# Designing a nanobody against bacterial glyoxalase

Target, a bacterial glyoxalase: MTGVDFVALQVRDLEAAAAFYEKRLGLRRNPAGPPHAVVFATEPIPFAVREPLPGVDLESVPRPGLGVALWFKTDDAQRLHDELAAAGVPILSDPVDGPFGRTFSFSDPDGYAVTVHDR

Starting nanobody, numbered sequentially: QVQLQESGGGLVQPGGSLRLSCAASGFSISNALMSWVRQAPGEGREWVSSIDGFTGRIWYADSVKGRFTIARDNVKNTLYLLMDSLKSDDTAVYYCAKLPSRYDVDPGVYWGQGTQVTVSS

Co-folded model of the target and the binder:
Amino acid sequence: MTGVDFVALQVRDLEAAAAFYEKRLGLRRNPAGPPHAVVFATEPIPFAVREPLPGVDLESVPRPGLGVALWFKTDDAQRLHDELAAAGVPILSDPVDGPFGRTFSFSDPDGYAVTVHDR
Amino acid sequence: QVQLQESGGGLVQPGGSLRLSCAASGFSISNALMSWVRQAPGEGREWVSSIDGFTGRIWYADSVKGRFTIARDNVKNTLYLLMDSLKSDDTAVYYCAKLPSRYDVDPGVYWGQGTQVTVSS
């Protein structure tokens, strides 16, 4: 076994979520993805959003992914924060300097908590 | 219901020492990234030091390295900052904080009320 090699989030509106990660976080779509998901060419592993599986009611889940910490590294956390805040993205915690550089957290369109850091 | 309460600040001469304490409640500091952050008048917040309660790893900002020591007492659920060789530019409000950690799924930052440290001759 080599480890975790893929992460996918179930989302309410596939194109809206995919556009968010592409436009706001600058992730690049993999054009060869399946019809019910968008896979991003991220490193070290692929990251994806997908339509909900049958029986999943995302509207009833106030914070999906509660037991998971999602961390993305960027070159400039303050700039990304300022862009997201200007775009009306809910900021869950304001930028703070710490051992992992400048770090902040935001809510994606489906309520997933995402943390960003720059060192 | 995370609560952080700092104490131990005061007025001290250059070269002096102070010990700050931060009593934590509503969570265990042994599961958290605990930090000291300071804010001088008219300045932004400056990260000072952190300890990862889970791993025990310690970080210091370059500006305080060799002069300040972060420590904890897990039984008392209390964080400390031992400040030696104080300089006038160490004058600030010192905040205890719980910062986000990869080992903690809560993305929040939690702050104490702050304790004033004044270094003047």

Every complex here is modeled, and every binding outcome is a prediction from those models, not a measurement.

## CDR3 and the target's aromatic rings

What happens when the binder's CDR3 loop takes the mutation Arg102 to His?

Result: Predicted affinity is about unchanged, and the starting design remains the running best. Histidine keeps arginine's packing against target Trp71 and Phe100 but loses its hydrogen bond to target His117, suggesting that bond is dispensable.

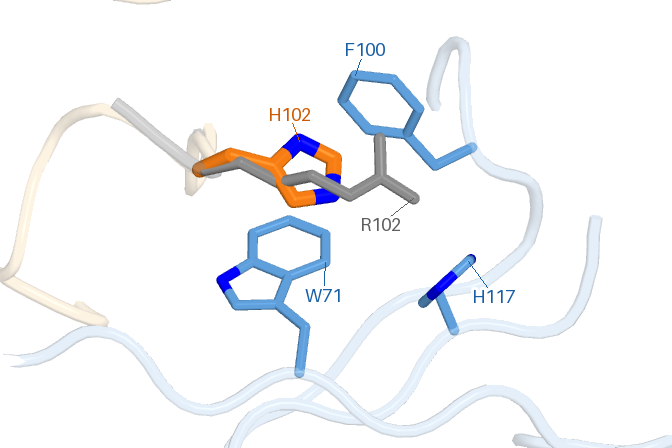
Arg102 to His, with the old side chain gray, the new one orange, and target Trp71, Phe100 and His117 blue. Each close-up shows one of several predicted models, with close polar atoms joined by dashes; the discussion ignores those that don't recur across predictions.

What about reversing the charge, with Arg102 to Asp?

Result: Predicted affinity decreases. The short aspartate meets target Trp71 but not Phe100. Binder Leu33 picks up contact with that phenylalanine, apparently without making up the loss.

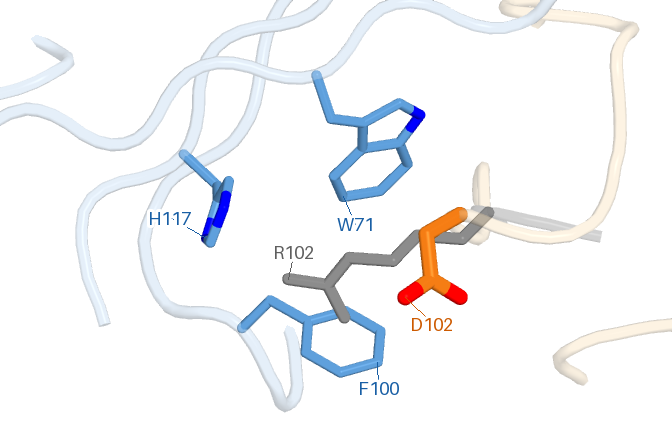
Arg102 to Asp beside target Trp71, Phe100 and His117.

## CDR loops along the target's Val96 to Phe100 stretch

How do Leu99 to Lys and Ser101 to Asn, both in CDR3, fare together?

Result: This design is a poorer predicted binder. Lysine keeps leucine's contact with target Val96 and hydrogen-bonds to the target's Asp97 backbone. Asparagine reaches target Phe100, whereas serine only grazed target Trp71. Losses elsewhere may outweigh these gains: binder Trp59 leaves target Phe100, and binder Arg102 loses its hydrogen bond.

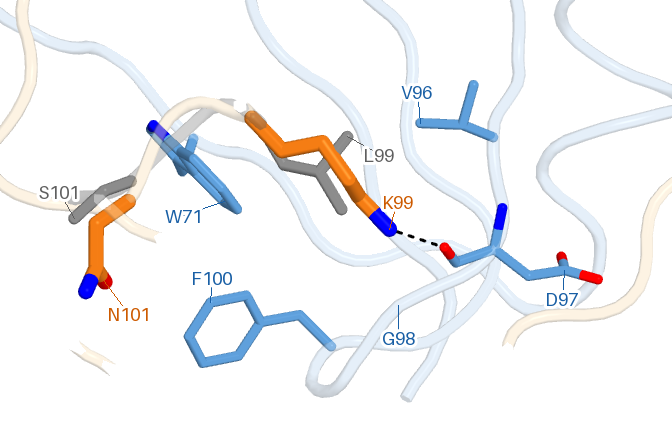
Leu99 to Lys and Ser101 to Asn near target Trp71, Val96, Asp97 and Phe100.

What if Leu33 to His, in CDR1, accompanies Leu99 to Arg?

Result: The pair is predicted to be tolerated, but is not carried forward. Histidine rests on target Pro99 as leucine did. Arginine still meets target Val96 and adds hydrogen bonds to the backbone there and at Asp97, while binder Pro107 gains target Ala113. The cost of taking polar groups out of water may cancel these gains.

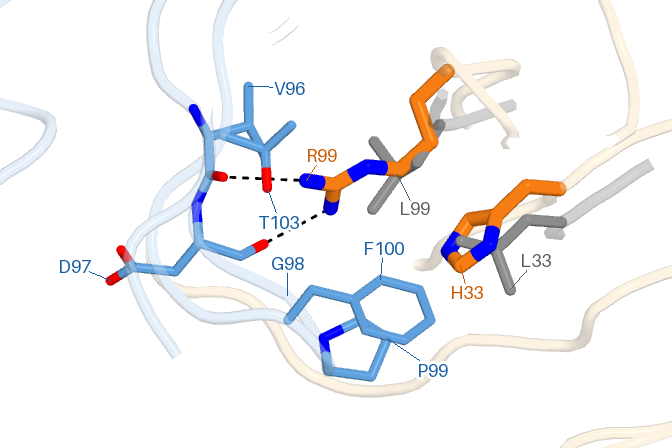
Leu33 to His and Leu99 to Arg near target Val96, Asp97 and Pro99.

What does Ser101 to Met do?

Result: Predicted affinity increases, making this the running best. Where serine only skimmed target Trp71, methionine lies against target Phe100. Its long, flexible, nonpolar side chain probably suits the aromatic ring.

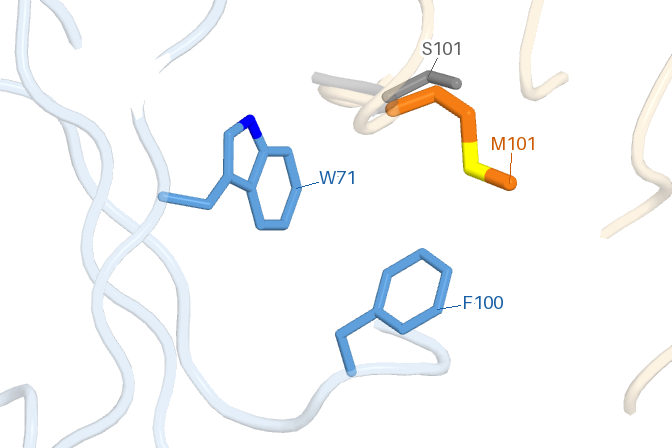
Ser101 to Met beside target Trp71 and Phe100.

With Met101 in place, how does CDR2 respond to Ser50 to Asp?

Result: Predicted affinity decreases sharply. Serine sat against target Pro99, but aspartate hardly reaches it or Gly98, and the binder's framework Trp47 loses contact with both. A larger, charged group seems to disrupt this snug, largely nonpolar patch.

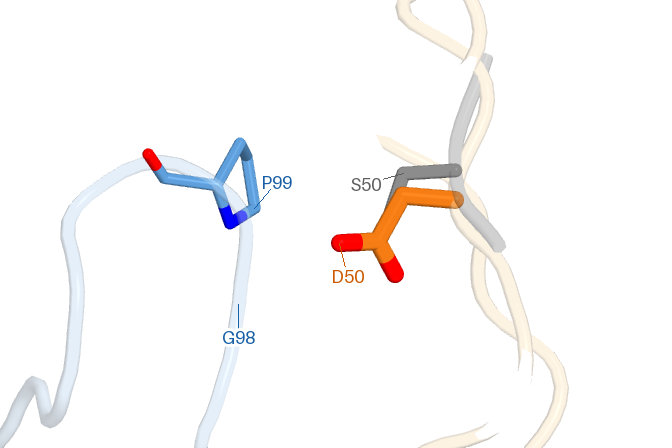
Ser50 to Asp beside target Gly98 and Pro99.

## Around target Trp71 and the neighboring loop

Back in CDR3, what comes of Arg102 to Glu?

Result: The design is predicted to bind worse than the running best. Arginine touches target Trp71 and Phe100, while glutamate keeps only Trp71. Aspartate behaved likewise, so extra length does not rescue an acid here.

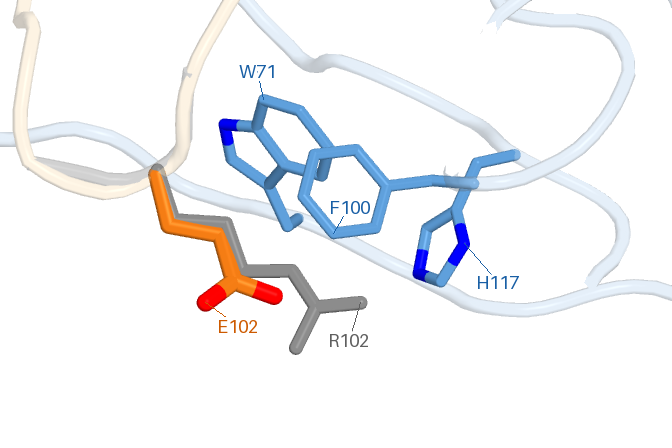
Arg102 to Glu beside target Trp71, Phe100 and His117.

How does Ser50 to Asp behave alongside Pro100 to Arg in CDR3?

Result: The combination is predicted to be severely damaging. Serine contacted target Pro99, and proline contacted target Trp71 and Thr103, but the mutant cannot be placed reliably. Asp50 was already very unfavorable alone, so arginine's share is unknown.

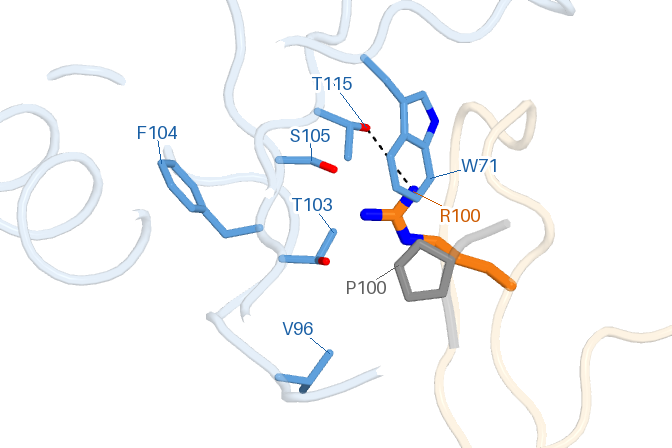
Pro100 to Arg with nearby target residues, including Trp71, Val96 and Thr103.

What follows from pairing Pro100 to Gly with Val109 to Thr, further along CDR3?

Result: This is a much poorer predicted binder. Glycine gives up proline's packing against target Trp71 and Thr103, while threonine, like valine, only brushes target Ser93 and Val96. Losing the rigid proline ring is the likelier cause, though neither mutation is tested alone.

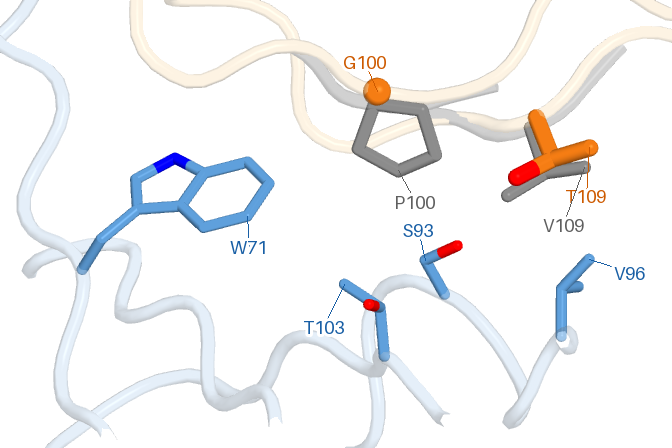
Pro100 to Gly and Val109 to Thr near target Trp71, Ser93, Val96 and Thr103.

Does Met101 to Gln make a difference?

Result: Predicted affinity holds roughly steady, and Met101 stays. Both side chains lie against target Phe100, suggesting that reach matters more here than strictly nonpolar chemistry.

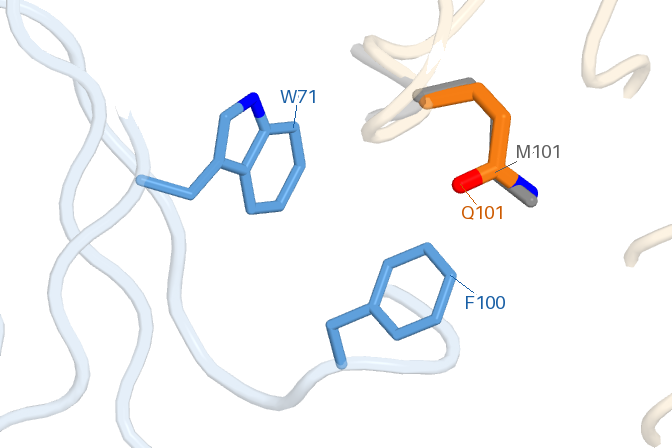
Met101 to Gln beside target Trp71 and Phe100.

What about Leu33 to Trp in CDR1 with Pro107 to Ser in CDR3?

Result: The design is predicted to bind far worse. Leucine rested on target Pro99, and proline made a backbone hydrogen bond to target Ser93. No trustworthy arrangement emerges for the mutant, so contacts cannot tell us whether added bulk or a looser loop is responsible.

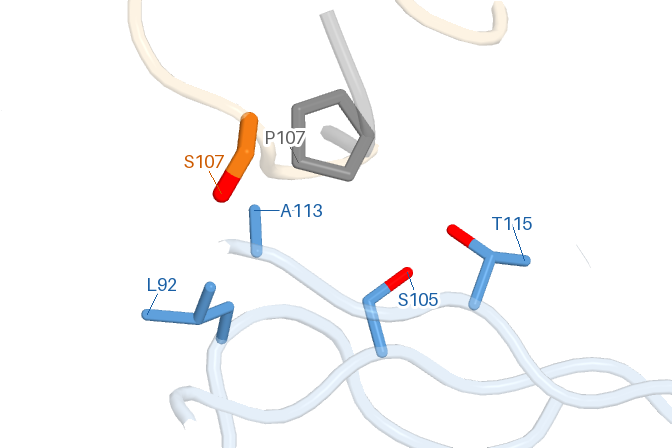
Pro107 to Ser, overlaid on the earlier design's pose, near target Leu92, Ser105, Ala113 and Thr115.

How does CDR3 take Pro100 to Ile plus Arg102 to Gln?

Result: Predicted affinity decreases. Both new residues keep target Trp71, but isoleucine loses target Thr103 and glutamine loses target Phe100. Either loss could matter, and new packing between binder Pro107 and target Ser105 apparently cannot compensate.

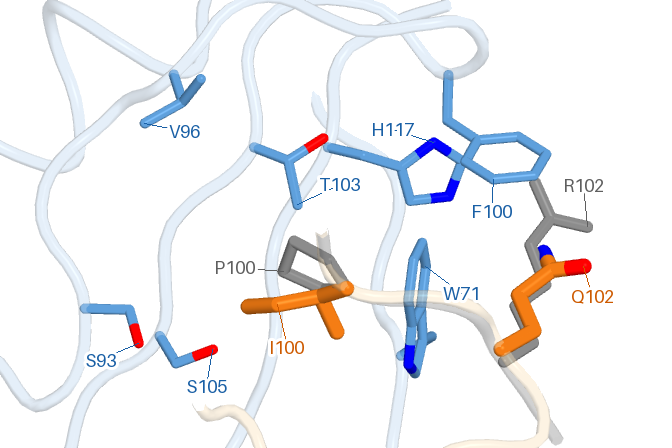
Pro100 to Ile and Arg102 to Gln near target Trp71, Phe100, Thr103 and Ser105.

And Leu99 to Ile with Pro100 to Asn?

Result: Together they are predicted to be highly damaging. Isoleucine, branching closer to the backbone, loses leucine's hold on target Val96. Asparagine loses target Thr103 and scarcely meets Trp71. Binder Pro107 also loses its backbone hydrogen bond to target Ser93, hinting that the loop has shifted.

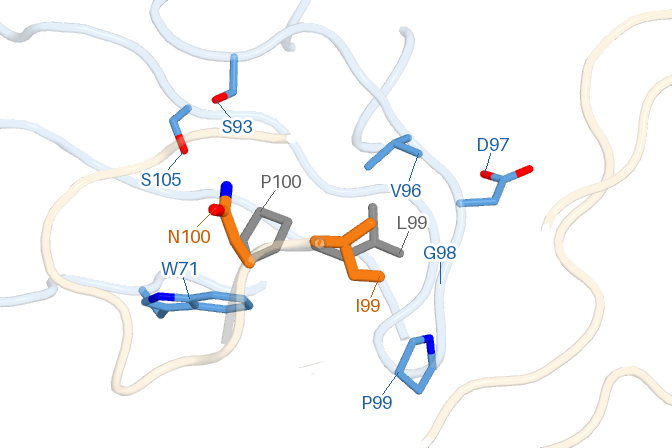
Leu99 to Ile and Pro100 to Asn near target Trp71, Ser93 and Val96.

What is the effect of Arg102 to Pro?

Result: The mutation is predicted to be tolerated, with no clear gain, so Arg102 stays. Proline preserves contact with target Trp71 and Phe100. As with histidine, touching both rings appears to count for more than positive charge.

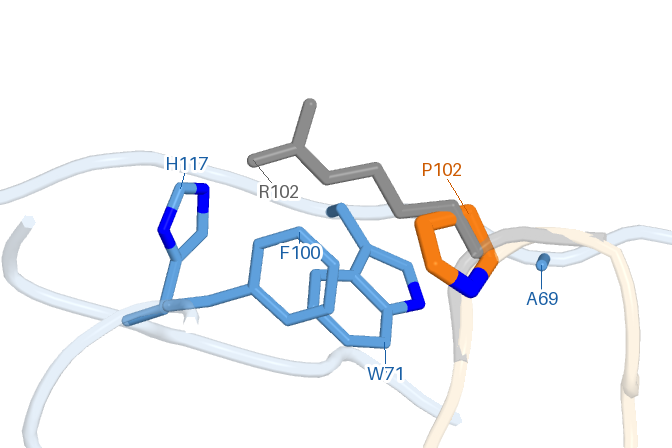
Arg102 to Pro beside target Ala69, Trp71, Phe100 and His117.

## CDR3 beside target Gly67 and Ser93

How does Val105 to Pro fare in the binder's CDR3?

Result: It is predicted to be advantageous and joins Met101 in the running best. Proline meets target Gly67 and Val68 just as valine did, so contacts do not explain the gain. It may stiffen the loop in a suitable shape.

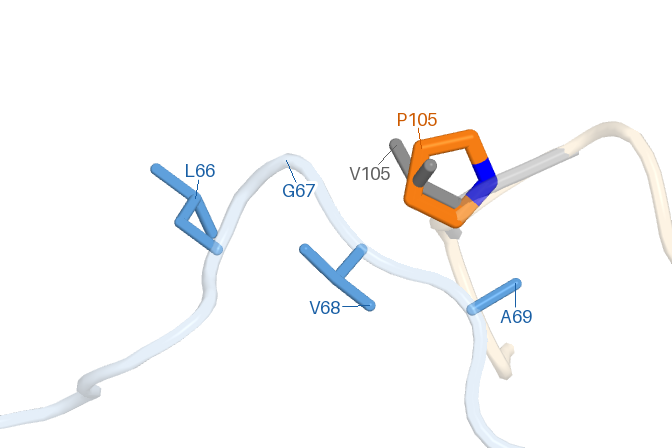
Val105 to Pro beside target Leu66, Gly67, Val68 and Ala69.

What happens with Met101 to Ser and Pro107 to Gly?

Result: Predicted affinity decreases steeply. Serine gives up methionine's contact with target Phe100, although binder Trp59 regains that ring. Glycine loses the backbone hydrogen bond to target Ser93, perhaps through added flexibility. Both mutations may contribute.

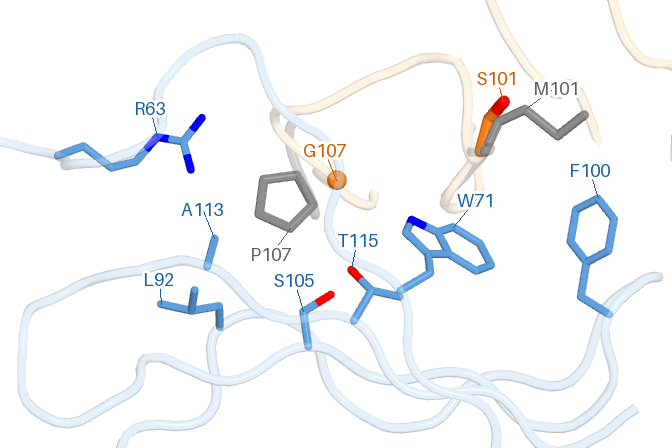
Met101 to Ser and Pro107 to Gly near target Trp71, Leu92, Phe100 and Ser105.

What do Gly108 to His and Val109 to Ile do near the end of CDR3?

Result: This better predicted binder becomes the running best. The old residues made only glancing contact, whereas histidine settles against target Leu92 and isoleucine against target Ser93 and Val96. Binder Pro107 gains target Leu92 and a backbone hydrogen bond to target Ser105, while binder Pro100 loses target Thr103. The larger side chains probably fill spare room, but neither can be credited alone.

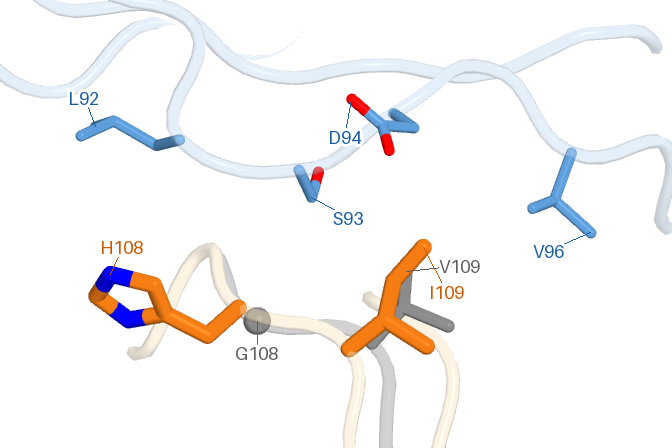
Gly108 to His and Val109 to Ile near target Leu92, Ser93, Asp94 and Val96.

## CDR2 beside target Pro99

How does the binder respond to Trp59 to Thr in CDR2?

Result: It is predicted to bind worse, so Trp59 stays. Both residues touch target Pro99, leaving no lost partner to explain the drop. Tryptophan's broad face plausibly covers the proline ring better.

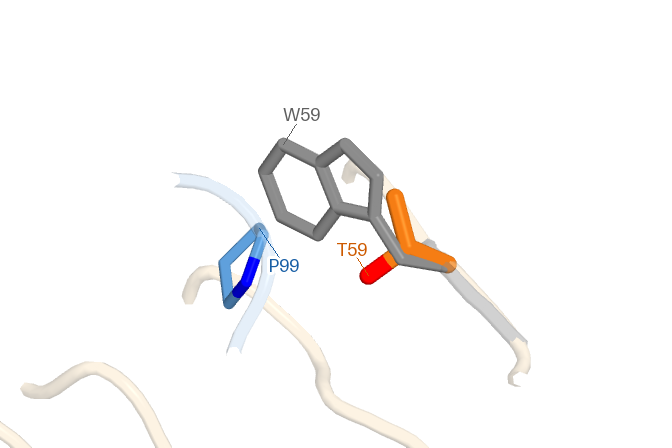
Trp59 to Thr beside target Pro99.

## The whole interface

The best design overall carries Ser101 to Met, Val105 to Pro, Gly108 to His and Val109 to Ile. It is predicted to bind far better than the start, with a confidently modeled interface.

Final sequence: QVQLQESGGGLVQPGGSLRLSCAASGFSISNALMSWVRQAPGEGREWVSSIDGFTGRIWYADSVKGRFTIARDNVKNTLYLLMDSLKSDDTAVYYCAKLPMRYDPDPHIYWGQGTQVTVSS

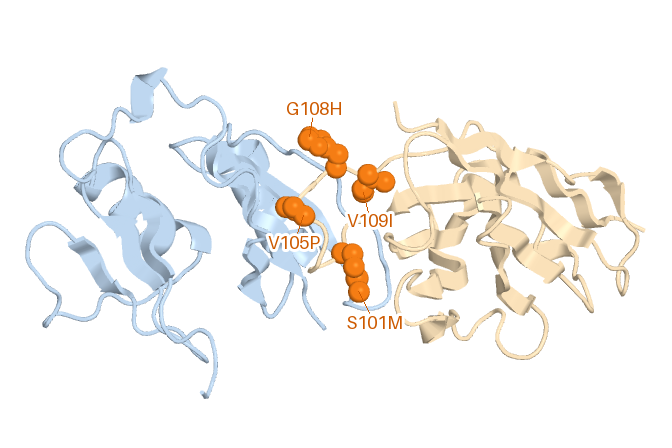
The final complex, with the target pale blue, the binder pale orange and the mutated side chains as orange spheres.

The predictions favor close, largely nonpolar packing over extra side-chain hydrogen bonds. Around target Pro99, that means keeping binder Leu33, a small Ser50 and the broad rings of Trp47 and Trp59. Target Val96 is covered by binder Leu99, Ile109 and framework Trp111.

Against target Trp71 and Phe100, the favored binder has proline at 100, a long uncharged side chain at 101, and a residue at 102 that touches both rings, such as arginine, histidine or proline. Further along, the predictions favor binder Pro105 against target Gly67 to Ala69, binder Pro107 with its backbone hydrogen bonds, and the binder's His108 and Ile109 pair by target Leu92 and Ser93.

They argue against aspartate at binder position 50, either acid at 102 and threonine at 59. Every design that replaces binder Pro100 or Pro107 is also a poorer predicted binder, though each carries a second mutation that may share the blame.